Designing a minibinder against a DUF433 domain-containing protein

The binder covers a largely helical surface of its target, a DUF433 domain-containing protein. One region mixes acidic and hydrophobic side chains and leads into a loop whose backbone is open to hydrogen bonding. Another presents leucines and a phenylalanine among basic residues.

Target sequence: MRHQAVKDKAPIHPYISRKKEICDGSPIIKRTRVRVIDIAIEYDRLGYSPDQIADAHPHLGLFQIHDALSYYYEHQEELDAEIASRKKALAELRREFVPKPEEPGE

Starting binder, 82 residues: QKHNYAFLVKDLENLADEAADYLLKNGIPFTKKIIAALYLYILERIREEYKKKMGGEEIPEDVAETMVLRALNMISDRLASQ

In silico complex, binder last:
Amino acid sequence: MRHQAVKDKAPIHPYISRKKEICDGSPIIKRTRVRVIDIAIEYDRLGYSPDQIADAHPHLGLFQIHDALSYYYEHQEELDAEIASRKKALAELRREFVPKPEEPGE
Amino acid sequence: QKHNYAFLVKDLENLADEAADYLLKNGIPFTKKIIAALYLYILERIREEYKKKMGGEEIPEDVAETMVLRALNMISDRLASQ
């Protein structure tokens, strides 16, 4: 019986997991610290093909990459929001820690 | 519209590996201050490589920032693995 009517216990993705201790619970490829959003950025934002992604990740197989992309598109709204949030945080961090450089009598 | 930036993938990997190696060798923790410094370093290196390979053209800022995000994640992954 299916008791979870709502949501995001998605169809089985055998190579994806979430662990709160790893990457703040962001979905990852099992036994790695590679996030689903890392793969999504390369494919969807930087235009890499799955083969080029595999070349960039020598410890990953195409099956893991495919599973990550499938997961990404199934959860796309959530994961796009995470990507946007991380880019915003980096932009804020850049502004916070690139004030005026030190100007002493070096 | 999607653009293909795969011609920079090796440069990005090399930058991430070089940075991770440096942090590990020197026992430098991956703090917010270090992340900000790496952000600036990686961003400039990406701009230089893009400009060199694209005949002087400037990389779009959004793309460069996306590449920096990716590189910082690569560094974090290297640091977490033993």

At the outset, the binder's N-terminal loop and first helix meet target L46, G47 and Y48. Its second helix lies along target L90, L93, R94 and F97, while its third spans both regions, reaching target D38, I41, E42 and K87. Each step makes one or more swaps in the incumbent, the best design so far. All structures and binding outcomes here are computer predictions, not measurements.

Step 1. Swapping E to Q at position 65 is predicted to leave binding about the same, and the starting design stays. In the binder's third helix, E65 has no stable partner, and glutamine only grazes target K87. Removing the charge therefore seems to cost little.

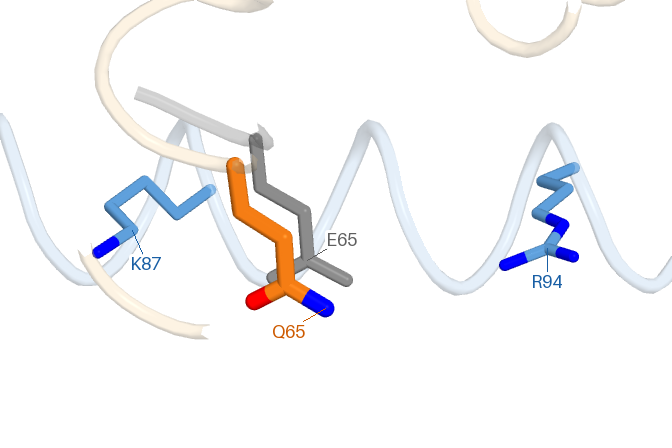
E to Q at binder position 65, with the old side chain gray, the new one orange, and target K87 and R94 blue. Here and below, any dashes link polar atoms that lie close in one sampled model; the discussion ignores those that don't recur across predictions.

Step 2. L to V at position 40 is predicted to strengthen binding and gives a new incumbent. On the second helix, leucine rests against target R94; valine keeps that contact and adds target V98. Binder L69 also gains contact with target K87. A shorter hydrophobic side chain may let the two surfaces settle closer together.

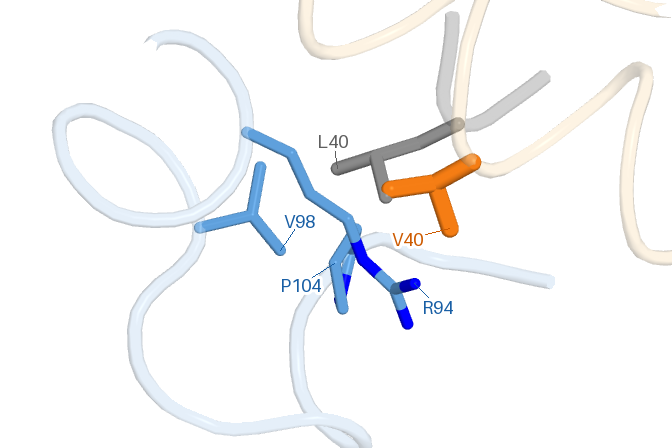
L to V at binder position 40, with target R94, V98 and P104.

Step 3. K to F at position 32 is predicted to weaken binding, so lysine stays. Either side chain lies against target L93 and F97 from the second helix. An aromatic ring looks a natural match for those neighbours, but lysine also offers a long hydrocarbon stem. The unchanged contacts do not explain the loss.

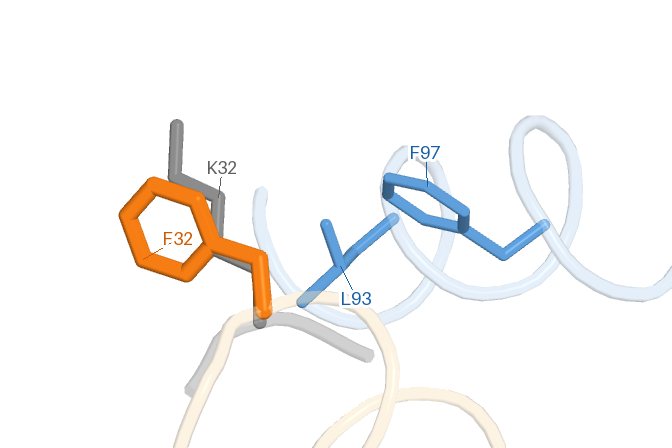
K to F at binder position 32, with target L93 and F97.

Step 4. Together, V to A at position 9 and D to E at position 62 are predicted to strengthen binding, and both are carried forward. In the first helix, alanine touches target Y48 as valine does. In the third, glutamate keeps the salt bridge to target K87 but loses a backbone hydrogen bond to it. Binder N4 gains a hydrogen bond to target Q52, binder A6 also meets Q52, and binder T66 meets target L46. The smaller alanine may help the first helix seat itself, though neither swap can be credited separately.

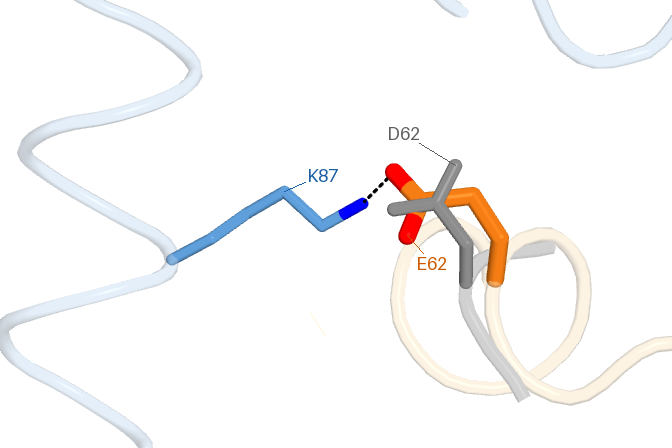
D to E at binder position 62, with target K87.

Step 5. With A to H at position 37 and S to E at position 76, binding is predicted to strengthen, and this design becomes the incumbent. Neither old residue has a lasting target contact. Now H37, on the binder's second helix, leans on target V98, and E76, on its third, forms a salt bridge with target R35. Longer side chains appear to extend the interface, but their individual shares are unknown.

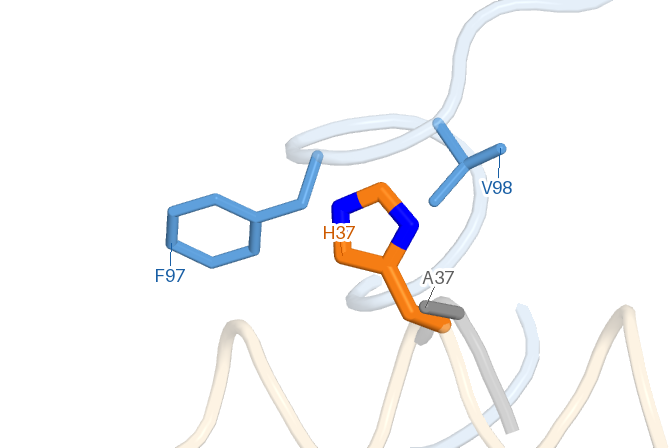
A to H at binder position 37, with target F97 and V98.

Step 6. N to L at position 4 is predicted to weaken binding greatly and is discarded. In the binder's N-terminal loop, asparagine sits against target G47 and hydrogen bonds to its backbone and to target Q52. Leucine is similar in size but lacks the amide, and it holds no stable contact. Binder A6, T66 and D77 also lose contacts, suggesting that N4 helps position the wider interface.

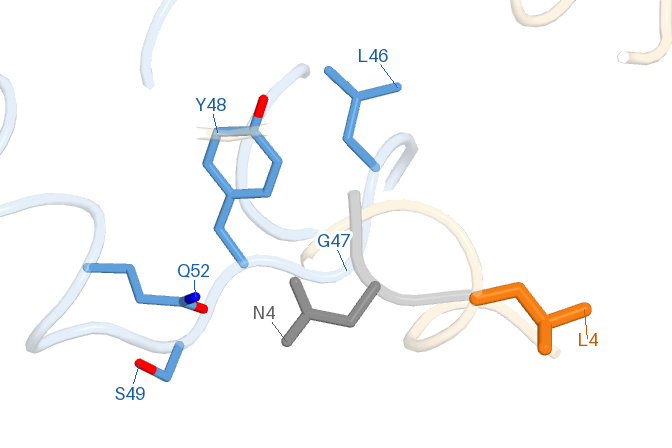
N to L at binder position 4, with target L46 to S49 and Q52.

Step 7. Pairing H to P at position 3 with R to L at position 70 leaves predicted binding level, so the incumbent stands. Either loop residue at position 3 only brushes target L46 and G47. On the third helix, binder R70 forms salt bridges with target D38 and E42. Leucine gives these up but still touches both acids and adds target I41, while binder N73 gains a hydrogen bond to target R35. Nonpolar contact may make up for the lost charge pairing.

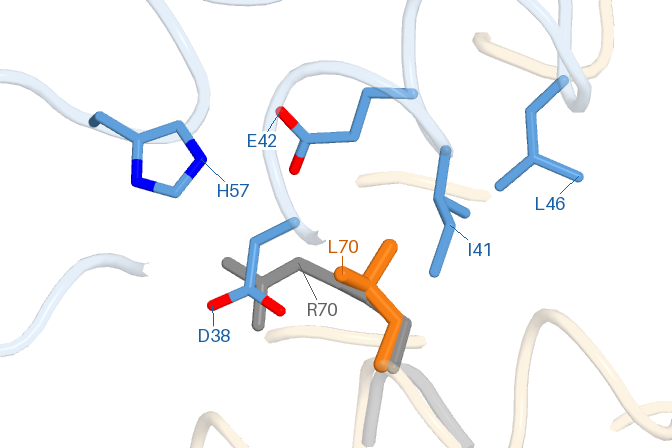
R to L at binder position 70, with target D38, I41 and E42.

Step 8. L to I at position 24 and R to L at position 70 are predicted to make little difference, and neither is kept. Position 24, in the first helix, has no regular target partner with either isomer. Binder L70 again lies against target D38 and E42, this time without I41, so that extra contact seems unnecessary for tolerating leucine.

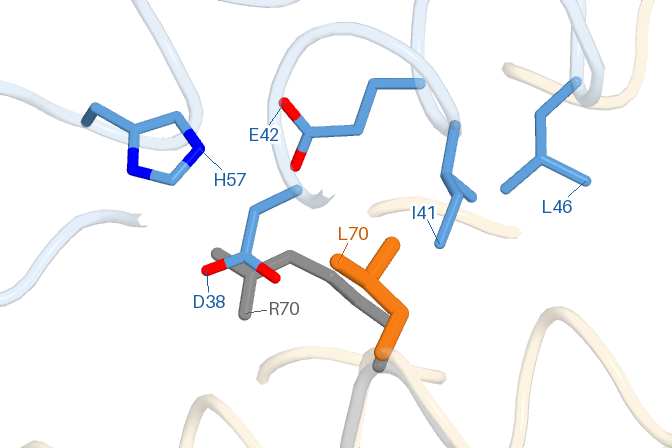
R to L at binder position 70, near target D38, E42 and L46.

Step 9. Predicted binding holds steady with Y to F at position 50 and R to L at position 70, and the incumbent remains. The hydroxyl is removed from a second-helix residue that does not engage the target. Binder L70 meets target D38, I41 and E42, and the missing salt bridges again carry no evident net cost.

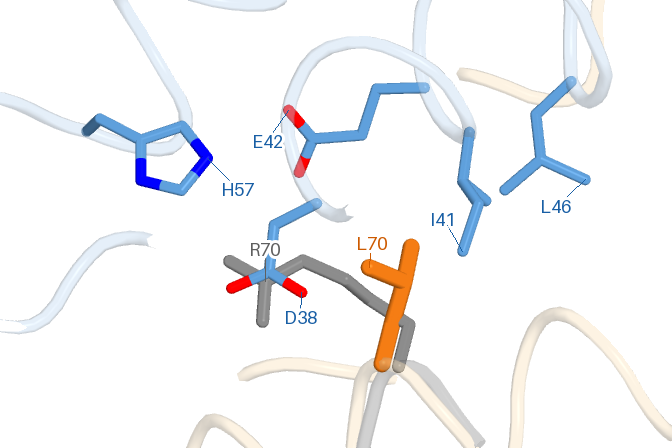
R to L at binder position 70, among target D38, I41, E42 and H57.

Step 10. E to S at position 65 and M to R at position 74 are predicted neither to strengthen nor to weaken binding appreciably, and both are dropped. On the third helix, serine turns a glancing contact with target K87 into a hydrogen bond, while position 74 trades a faint touch on target E42 for one on A56. Other contacts appear, including binder E13 with target A56, but binder N4 and A6 lose their hold on target Q52. Gains and losses may cancel.

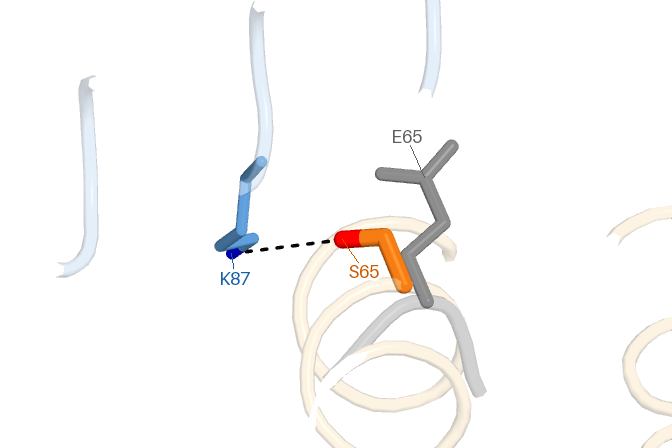
E to S at binder position 65, with target K87.

Step 11. Combining K to E at position 33 with R to L at position 70 brings no clear change in predicted binding, so the incumbent is retained. Position 33, on the second helix, rests on target F97 with either charge, which suggests that the side chain's stem supplies the contact. Binder L70 again touches target D38 and E42 without salt bridges.

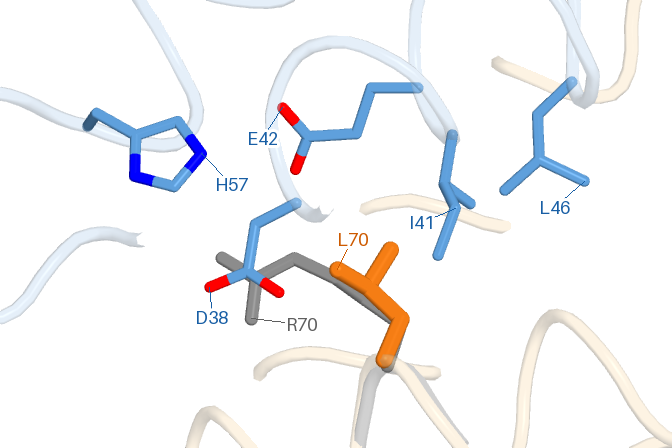
R to L at binder position 70, beside target D38, I41 and E42.

Step 12. N to L at position 4 with E to Q at position 76 is predicted to weaken binding sharply, and the pair is rejected. Leucine again forfeits the hydrogen bonds to target G47 and Q52. Neutral glutamine cannot keep the salt bridge to target R35 and merely skims it. Since the position 4 swap alone causes a large loss in step 6, the cost of the glutamine is unresolved.

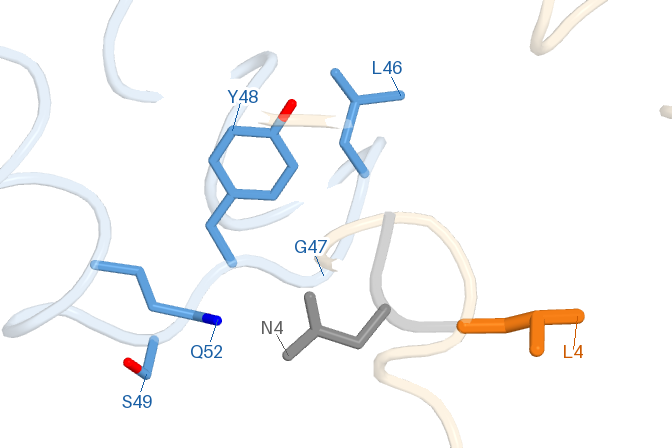
N to L at binder position 4, with target G47, Y48 and Q52.

Step 13. On its own, R to L at position 70 is predicted to leave binding much as it is, and it is not adopted. Leucine stays against target D38 and E42 while the salt bridges disappear. With no second swap involved, this is the clearest sign that those bridges are dispensable, perhaps because pairing charges also means paying to strip water from them.

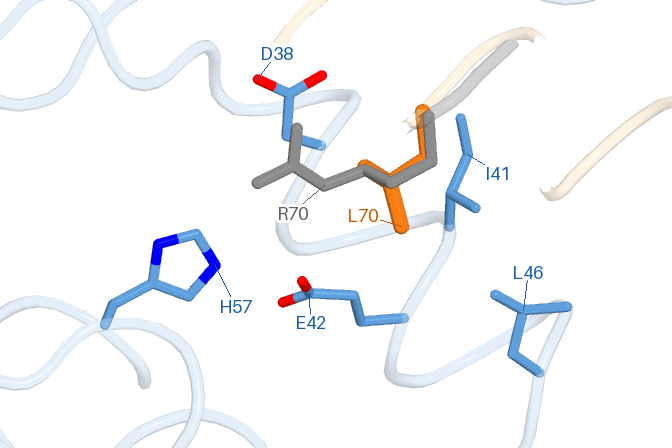
R to L at binder position 70, with target D38, E42 and H57.

Step 14. R to K at position 47 has essentially no predicted effect on binding, and arginine stays. The swap preserves a positive charge at a second-helix site where neither residue makes lasting contact with the target.

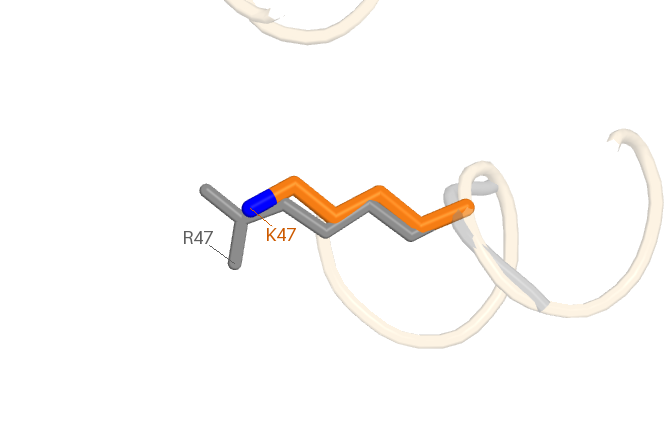
R to K at binder position 47, with no target residue near enough to draw.

Step 15. After H to P at position 3 alone, predicted binding is about the same, and the incumbent holds. Both residues make only marginal contact with target L46 and G47. Proline restricts the backbone, but the binder's loop apparently accommodates it, even next to N4.

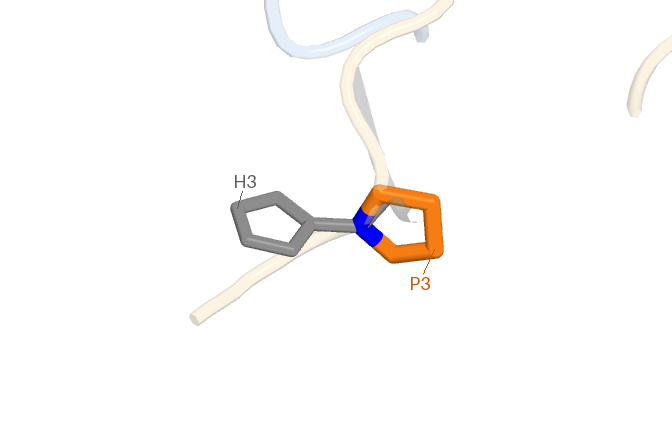
H to P at binder position 3, with no target residue near enough to draw.

Step 16. K to L at position 32 and R to D at position 70 are predicted to weaken binding severely, and neither is kept. Binder L32 retains target L93 but loses F97. Binder D70 touches target I41, E42 and L46, placing a negative charge beside E42 where there was a salt bridge. Binder N4 and A6 also lose target Q52. Because neutral leucine is tolerated at position 70, repulsion is a likelier cause than the missing bridges, although the swap at position 32 may contribute too.

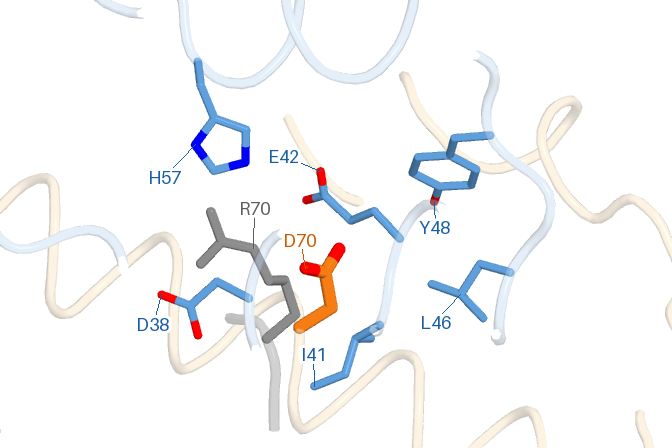
R to D at binder position 70, with target D38, I41, E42 and L46.

The best design overall is the incumbent from step 5, predicted to bind far more strongly than the start, with a confidently modelled interface. It carries V to A at position 9, A to H at position 37, L to V at position 40, D to E at position 62 and S to E at position 76.

Final binder: QKHNYAFLAKDLENLADEAADYLLKNGIPFTKKIIAHLYVYILERIREEYKKKMGGEEIPEEVAETMVLRALNMIEDRLASQ

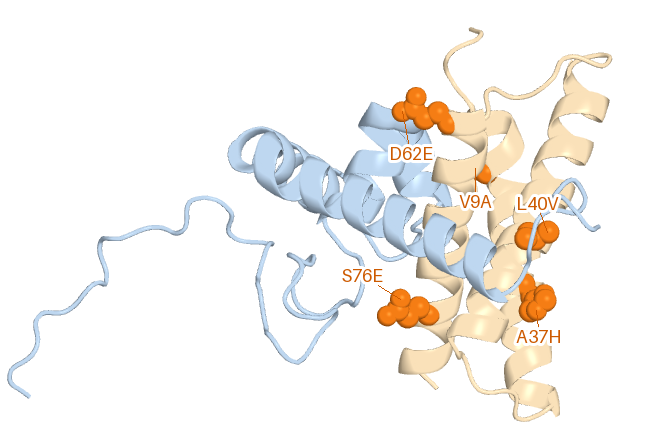
The final complex, with the target pale blue, the binder pale orange, and side chains that differ from the start as orange spheres.

Against the target's loop, the predictions favor asparagine at binder position 4, hydrogen bonding to target G47 and Q52. Beside it, binder Y5 pairs its backbone with that of target L46, and small residues at positions 6 and 9 fit against target Y48. Along target L90 to V98, the modelled interface rests on binder K32, K33, I35, A36, Y39, L69 and L72, with compact valine preferred at position 40. Binder A9 with E62, and H37 with E76, are favored as pairs, the latter reaching target V98 and R35. Facing target D38 and E42, binder position 70 accepts arginine or leucine. The predictions argue against leucine at position 4, phenylalanine at position 32 and, less certainly, an acid at position 70.